# Nanobody mutations against a UPF0235 protein

The site posed a problem of mixed charge. On this face of the target, the alphaproteobacterial UPF0235 protein SAMN05428979_3401, carboxylates and arginines lay among helices and loops with exposed backbone. A binder covering such groups has to make up for the water it displaces. Nothing was measured experimentally; all structures and binding effects were computed.

Target sequence: MNARSPRPFEQVAGGGLRLRVRVTPKAAHDRVDGVVTRDDGLCVLKLRVRAVPDKGAANRAVIAFVARLLGLPKRDVRLVSGAAARVKLLELDADAQELAARLCSICDRAG

Starting nanobody, numbered sequentially along the chain: QVQLQESGGGLVQAGGSLRLSCAASGTTISIHNMGWYRQAPGKEREFVATILPDGRTYYADSVKGRFTISRDNAKNTVYLQMNSLKPEDTAVYYCAVNIGGGRRGLYWGQGTQVTVSS

Backbone model:
Amino acid sequence: MNARSPRPFEQVAGGGLRLRVRVTPKAAHDRVDGVVTRDDGLCVLKLRVRAVPDKGAANRAVIAFVARLLGLPKRDVRLVSGAAARVKLLELDADAQELAARLCSICDRAG
Amino acid sequence: QVQLQESGGGLVQAGGSLRLSCAASGTTISIHNMGWYRQAPGKEREFVATILPDGRTYYADSVKGRFTISRDNAKNTVYLQMNSLKPEDTAVYYCAVNIGGGRRGLYWGQGTQVTVSS
């Protein structure tokens, strides 16, 4: 029997989820590349976003893409950490169980 | 004001099927995330299925492959087709709509009882 796979998201106090993403900018298209487990056991969702000229544009592109992936308004996707890093932490403001189901579906299709 | 009225619940034998309906008023379902949740006695309400404005659907693992969410935008009605029912599906089923504003934008119906006998 296999242990449950680590997830790139966790429920936050007060509801909603936090999602860890690793972002490859300057891609031809926005897409999900899959899920990877880091050496420290943390799981991240790999994303590509189209080419952007600066960090602010890259962060806005990630927020817009994740909002589109999950069917959320952009205002419900907030960058919590990693503004200057490839690994970013996003906070998602919607029902945690529903978000988890959407994210699990996305993760399963990617990998 | 948003109103959601569920119907179609009842008693069914394990392995059977039911179709739930949710008639909505005070909002247009085609532009909102619509969903189904359920609550068994003594348990917390849990997510079952959602349908997005663009038609994408998502399901809880416990119902995947057995339940299908759909909608009829002209009738402003959402459906949940439940096949291969199990006793653990016994619960009050609630229709829900998210009209925006994150978690605060989630509205619920009164619920309809589904009971699956073994």
């Amino acid at each position: 029997m296999n242990a449950r796979s680590p997830r790139p998201f966790e429920q936050v106090a007060g509801g909603g989820l936090r999602l860890r993403v690793r972002v490859t900018p300057k891609a031809a298209h926005d897409r999900v590349d899959g899920v990877v487990t880091r050496d420290d056991g943390l799981c991240v969702l790999k994303l590509r976003v189209r080419a952007v000229p600066d960090k602010g544009a890259a962060n806005r592109a990630v927020i817009a893409f994740v909002a589109r992936l999950l069917g959320l308004p952009k205002r419900d996707v907030r960058l919590v950490s990693g503004a200057a890093a490839r690994v970013k932490l996003l906070e998602l403001d919607a029902d945690a169980q529903e978000l988890a189901a959407r994210l699990c579906s996305i993760c399963d299709r990617a990998g | 004001q948003v109103q959601l009225q569920e119907s179609g619940g009842g008693l069914v034998q394990a392995g059977g099927s039911l179709r739930l309906s949710c008639a909505a008023s005070g909002t247009t379902i085609s532009i909102h995330n619509m969903g189904w949740y359920r609550q068994a006695p003594g348990k917390e309400r849990e997510f079952v299925a959602t349908i997005l404005p663009d038609g994408r659907t998502y399901y809880a693992d416990s119902v995947k492959g057995r339940f299908t969410i759909s909608r009829d935008n002209a009738k402003n009605t959402v459906y949940l087709q439940m096949n291969s029912l199990k006793p653990e599906d016994t619960a009050v089923y609630y229709c829900a709509v998210n009209i925006g504003g994150g978690r605060r934008g989630l509205y619920w119906g009164q619920g309809t009882q589904v009971t699956v006998s073994s």

In the starting model, the binder's framework residues Tyr37, Arg45 and Phe47 met target Asp95, Gln97, Glu98 and Ala101, and the CDR loops reached the surrounding surface. Each mutant was compared with the parent sequence, the best design up to that point. All mutations were in the binder.

## CDR2 and the CDR3 glycines

Mutant 1 carried L52Y, R56N and G101N, and predicted binding fell sharply. Binder Arg56 had hydrogen-bonded to the backbone of target Arg68 and Leu69, which a shorter asparagine might not reach. Binder Leu52 and Gly101 had only grazed the target. The mutant could not be placed reliably, so its contacts were unknown.

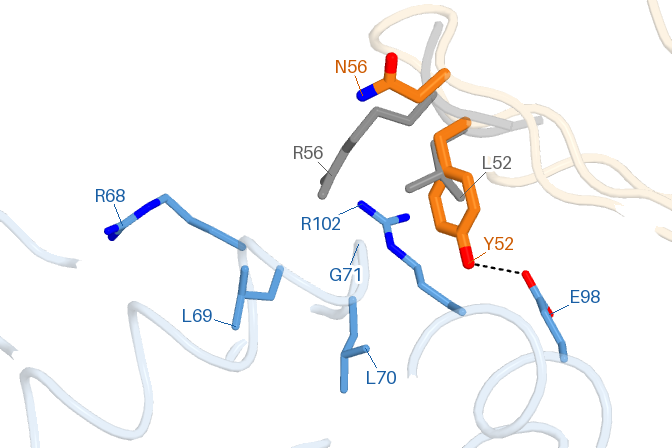
L52Y and R56N near target Arg68, Leu69 and Gly71, with old side chains gray, new ones orange and target residues blue. These views use one predicted model apiece and draw its polar contacts as dashes; only those that persist from model to model count as bonds in the text.

Y58K, G101P and G102R made mutant 2 a much poorer predicted binder, with no dependable binding geometry. Binder Tyr58 had rested against target Arg102 and Ser105, and the backbone of binder Gly102 had bonded to target Asp76. Placing lysine beside an arginine and stiffening the glycine loop were both plausible costs.

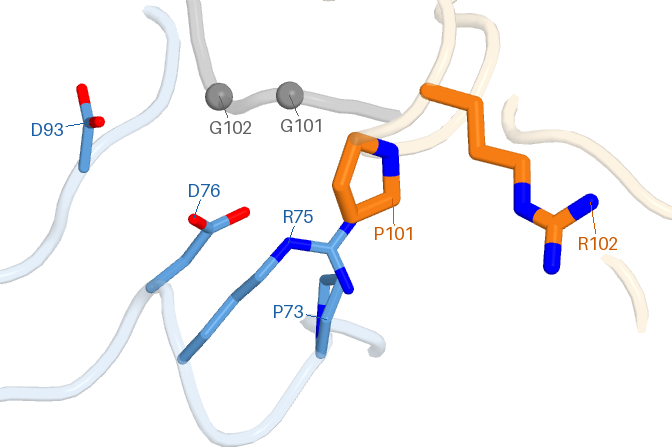
G102R and G101P, overlaid on the parent's pose, near target Arg75, Asp76 and Asp93.

Mutant 3, with Y58N, G101S and R103Y, was predicted to bind far less strongly than the parent sequence. Binder Arg103 had formed a salt bridge with target Asp93 and a hydrogen bond to the backbone of target Gly14. Tyrosine could not supply that charge, and the ring at binder position 58 was gone too. No credible complex emerged.

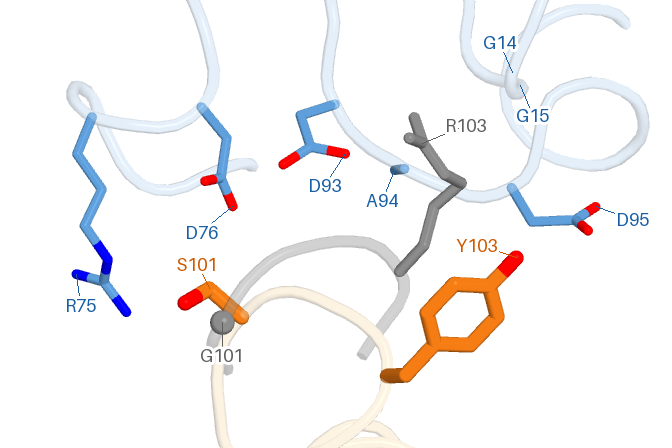
R103Y and G101S, overlaid on the parent's pose, near target Gly14, Arg75 and Asp93.

With N33E, R56K and Y58G in mutant 4, computed binding dropped steeply. Binder Asn33, in CDR1, had hydrogen-bonded to the backbone of target Gly71. Glutamate there might have been repelled by target Glu98, but the pose was too uncertain to separate this from the CDR2 losses.

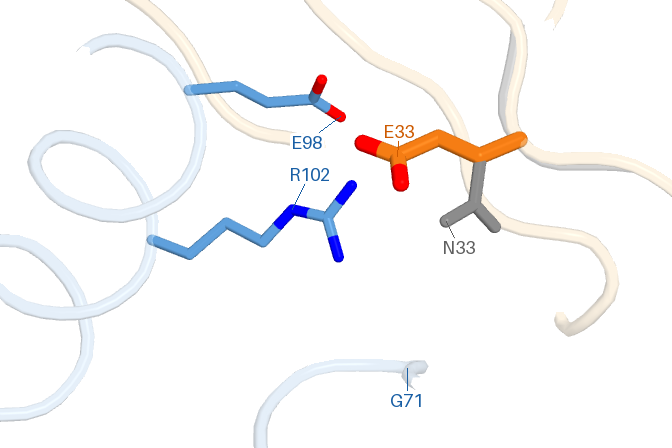
N33E, overlaid on the parent's pose, near target Gly71, Glu98 and Arg102.

R56V, Y58V and G102Y made mutant 5 bind much worse in the prediction, again without a settled orientation. Valine offered neither the hydrogen-bonding reach of binder Arg56 nor the broad face of Tyr58, and tyrosine may have restricted the CDR3 backbone.

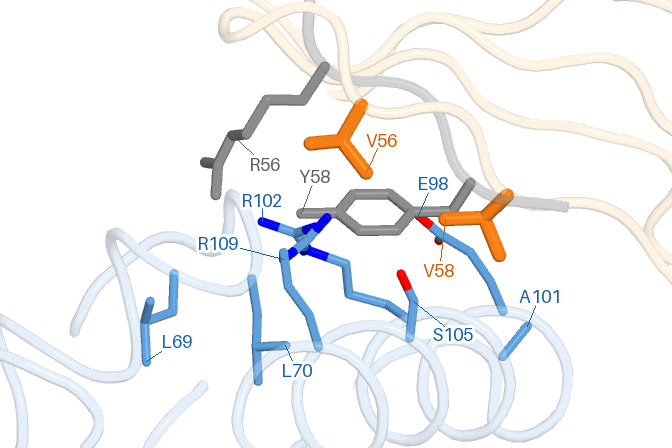
Y58V and R56V beside target Leu69, Arg102 and Ser105.

Mutant 6 carried Y58F and G100Y and was predicted to bind more strongly than the parent sequence. Binder Phe58 kept the packing against target Arg102 and Ser105, so that contact did not need a hydroxyl. Binder Gly100 had only brushed target Arg75, whereas Tyr100 hydrogen-bonded to it through its own backbone. Either mutation could have been responsible, and both were carried forward.

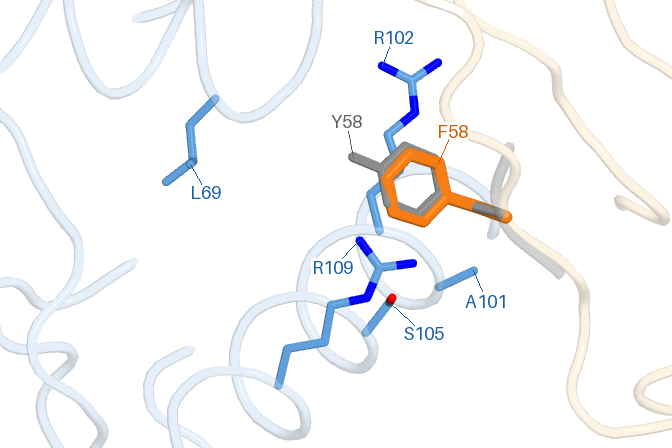
Y58F beside target Arg102 and Ser105.

With T50V, L52I and Y59M in mutant 7, predicted binding went down. Binder Thr50 had both packed against target Glu98 and hydrogen-bonded to it. Valine kept the packing and also touched target Arg102, but had no hydroxyl for the carboxylate. That seemed the likeliest cost, since binder positions 52 and 59 stayed marginal.

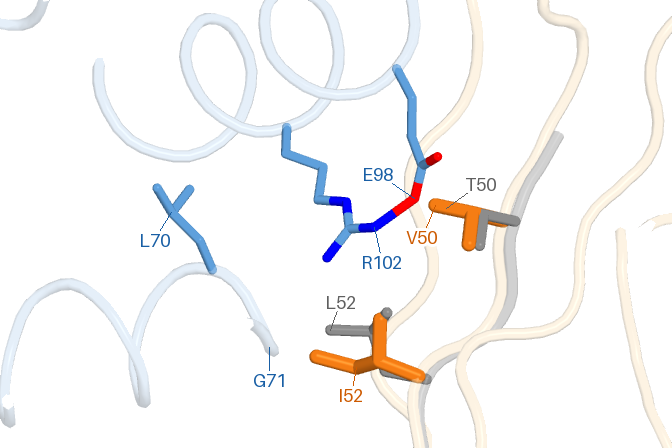
T50V and L52I near target Gly71, Glu98 and Arg102.

## CDR1, CDR3 and the acidic patch

N33R, N98K and L106Y made mutant 8 a better predicted binder. Binder Arg33 kept the backbone bond to target Gly71, added one to target Leu70, and formed a salt bridge with target Glu98. Binder positions 98 and 106 had previously made no lasting contact. Now Lys98 paired with target Asp76 and bonded to the backbone of target Asp93, while Tyr106 lay against target Ala94 and Asp95 and bonded to the latter's backbone.

The pose shifted, bringing binder Arg56 near the like-charged target Arg102 and drawing binder Phe58 off target Ser105. All three mutations entered the parent sequence.

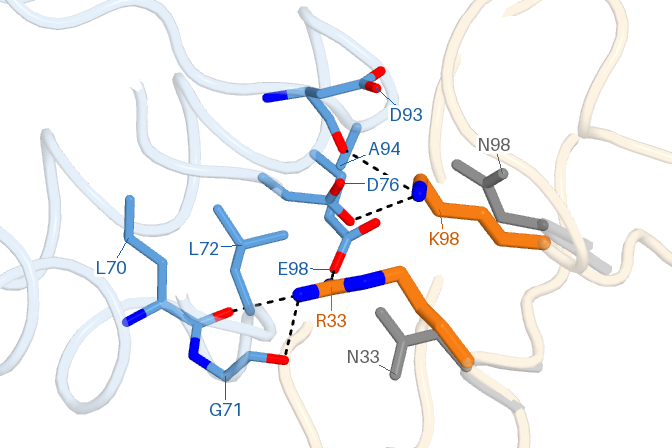
N33R and N98K near target Gly71, Asp76 and Glu98, with the earlier binder overlaid on the new pose.

Mutant 9, with I29V, R33N and F58Y, was expected to bind less strongly than this new parent sequence. Binder Asn33 kept only the bond to target Gly71, Tyr58 regained target Ser105, and binder position 29 stayed off the interface. Several starting hydrogen bonds returned, so the contacts did not single out a cause.

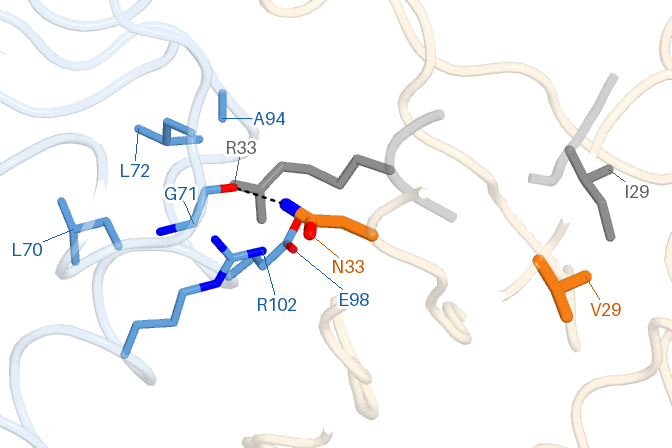
R33N and I29V, shown with target Leu70, Gly71 and Glu98.

## CDR2 and the target loop around Asp95

With L52W and F58Y in mutant 10, predicted binding fell a long way, and no trustworthy pose was found. Binder Leu52 had come to sit against target Gly71, where an indole may have been too bulky. The restored hydroxyl at binder position 58 could also have contributed.

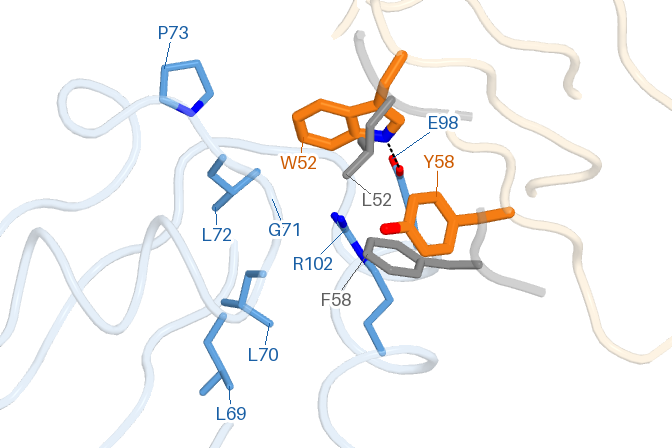
L52W and F58Y near target Leu70, Gly71 and Arg102.

G102I and Y106W made mutant 11 a far weaker binder in the model. Binder Trp106 still covered target Ala94 and Asp95 but lost tyrosine's hydrogen bond. Binder Ile102 lost the backbone bond that glycine had made to target Asp93. A new salt bridge from binder Lys98 to that aspartate apparently did not compensate.

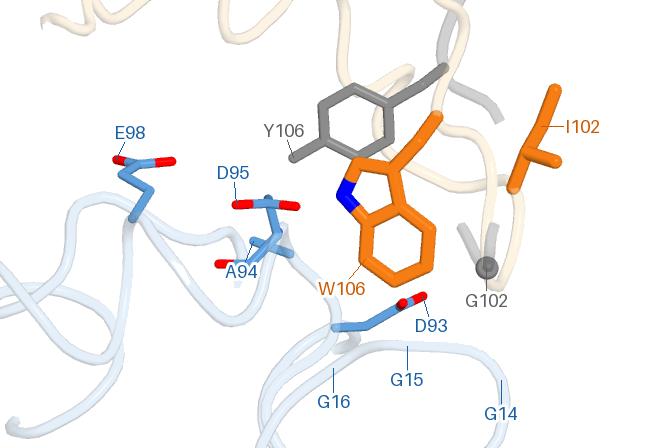
Y106W and G102I beside target Asp93, Ala94 and Asp95.

Mutant 12, carrying T50S, L52P and Y106S, was predicted to bind much less strongly than the parent sequence. Serine was probably too small to replace binder Tyr106 against target Ala94 and Asp95, and proline may have distorted CDR2. There was no reliable complex in which to check either idea.

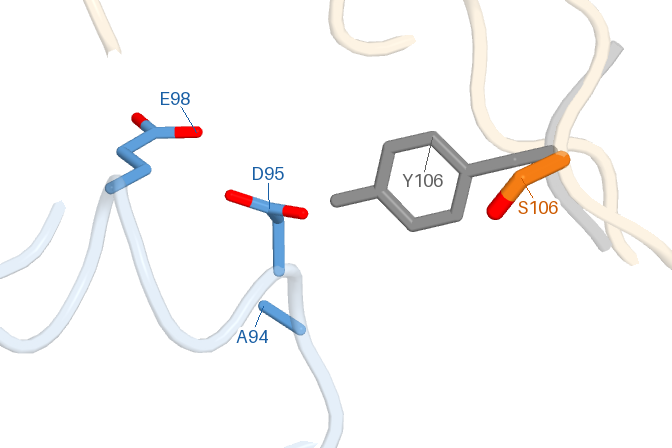
Y106S near target Ala94, Asp95 and Glu98.

With F58S, G101R and Y106F in mutant 13, computed binding went far down. Binder Ser58 gave up the ring's packing on target Arg102, and binder Arg101 brought positive charge close to target Arg75. Binder Phe106 still touched target Asp95 but could not hydrogen-bond to its backbone. Any of these might have mattered.

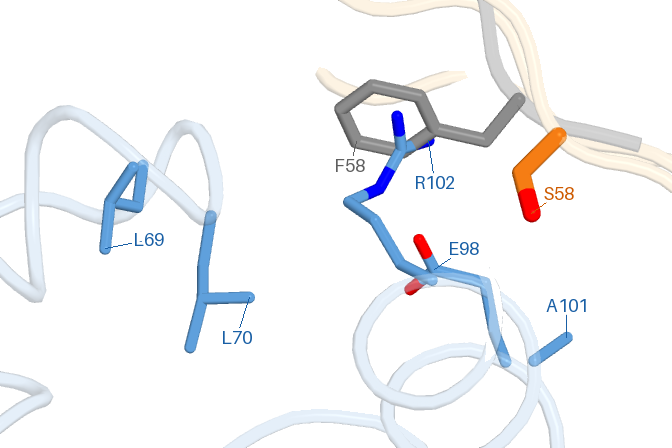
F58S near target Glu98, Ala101 and Arg102.

## The binder's basic side chains

T50L, R56K and K98R made mutant 14 a much worse predicted binder. Binder Leu50 lost the hydrogen bond to target Glu98, and binder Lys56 let go of target Arg68. Binder Arg98 kept the salt bridge to target Asp76 but no longer packed against target Asp93 and Ala94. Conserving charge had not conserved the contacts.

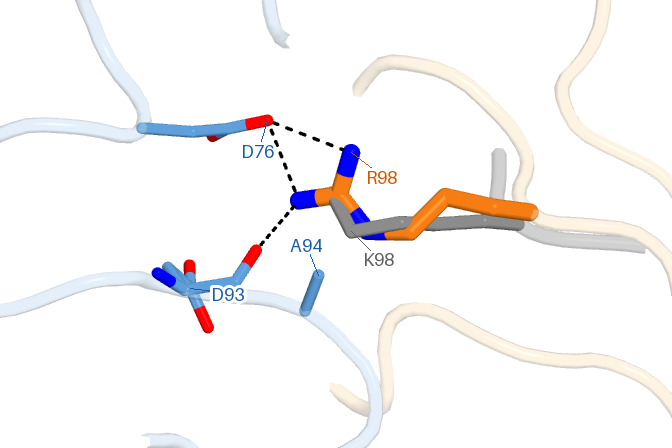
K98R beside target Asp76, Asp93 and Ala94.

Mutant 15, with R33L, R56F and F58Y, was modelled as binding far more weakly than the parent sequence, and its placement was uncertain. Both binder arginines had donated hydrogen bonds to the target backbone. Nonpolar replacements would presumably have left those groups without partners, and removed a countercharge for target Glu98.

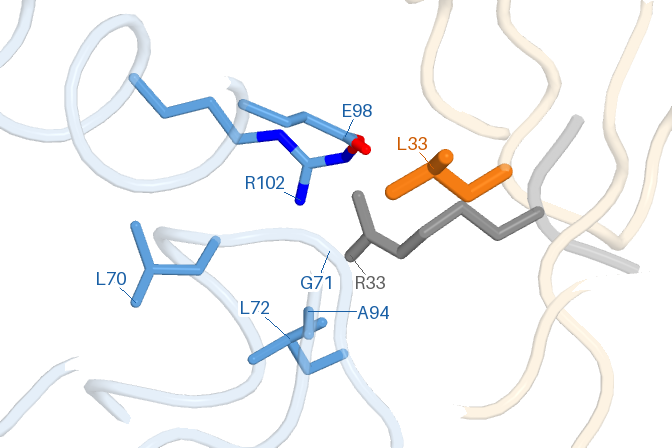
R33L near target Leu70, Gly71 and Glu98.

With R33N and K98N in mutant 16, predicted binding stayed about the same. The salt bridges to target Glu98 and Asp76 disappeared. In exchange, binder Tyr37 bonded to target Glu98 again, binder Phe58 recovered target Ser105, and binder Arg56 left target Arg102 and regained the backbone of target Leu69.

This mutant differed from mutant 6 only by L106Y, which suggested that Tyr106 accounted for most of the gain in mutant 8. The parent sequence was retained.

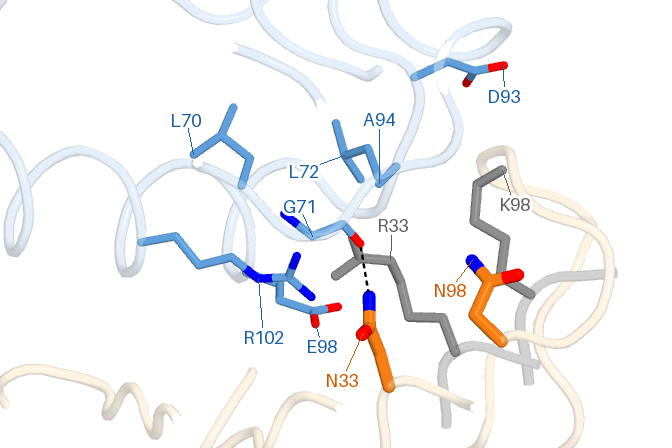
R33N and K98N near target Gly71, Asp93 and Glu98.

L52Y and R56I made mutant 17 bind far worse by prediction, with no well-defined pose. Isoleucine could not reproduce the bond from binder Arg56 to the backbone of target Arg68, and tyrosine may have crowded target Gly71. As in mutant 1, the two effects could not be separated.

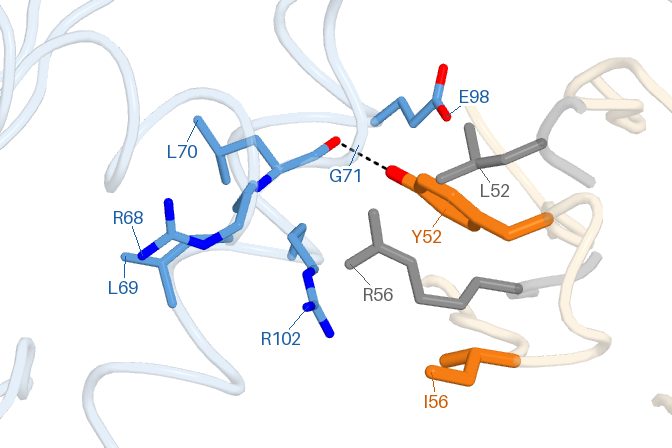
L52Y and R56I near target Arg68, Gly71 and Arg102.

## The whole interface

The best design was mutant 8, which carried N33R, Y58F, N98K, G100Y and L106Y relative to the start. It was predicted to bind far better than the starting nanobody, although confidence in its interface was only moderate.

Final sequence: QVQLQESGGGLVQAGGSLRLSCAASGTTISIHRMGWYRQAPGKEREFVATILPDGRTFYADSVKGRFTISRDNAKNTVYLQMNSLKPEDTAVYYCAVKIYGGRRGYYWGQGTQVTVSS

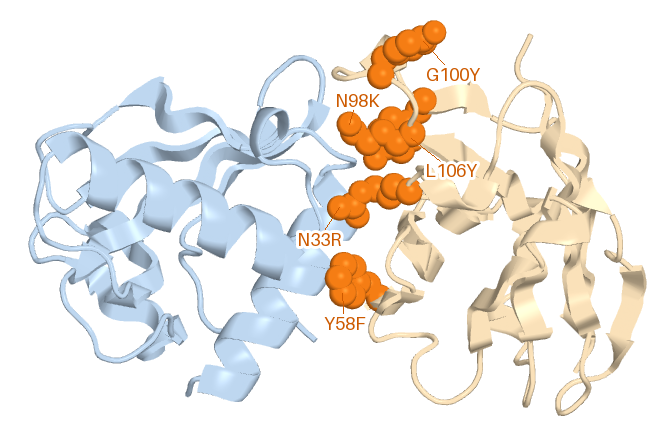
The final complex, with the target pale blue, the binder pale orange and side chains that differ from the start as orange spheres.

The predictions favored a binder that combined packing with hydrogen bonds to the target's exposed backbone. The clearest case was binder Tyr106, whose ring and hydroxyl suited target Asp95. In CDR2, they favored threonine at 50 for target Glu98, a moderately sized leucine at 52, a long arginine donor at 56 for the backbone of target Arg68, and an aromatic ring at 58 against target Arg102. The better designs also had Tyr100 and kept Gly101 and Gly102 in CDR3. Binder positions 33 and 98 did about equally well as arginine and lysine or as a pair of asparagines. The framework contacts from Tyr37, Arg45 and Phe47 remained part of the interface, but those residues were never varied.

The predictions disfavored mutants that put large rings at binder position 52, replaced Thr50, Arg56 or Tyr106, removed the ring at 58, substituted the glycines at 101 and 102, or added positive charge beside target Arg75. Because these mutations always came in combinations, each preference remained an inference.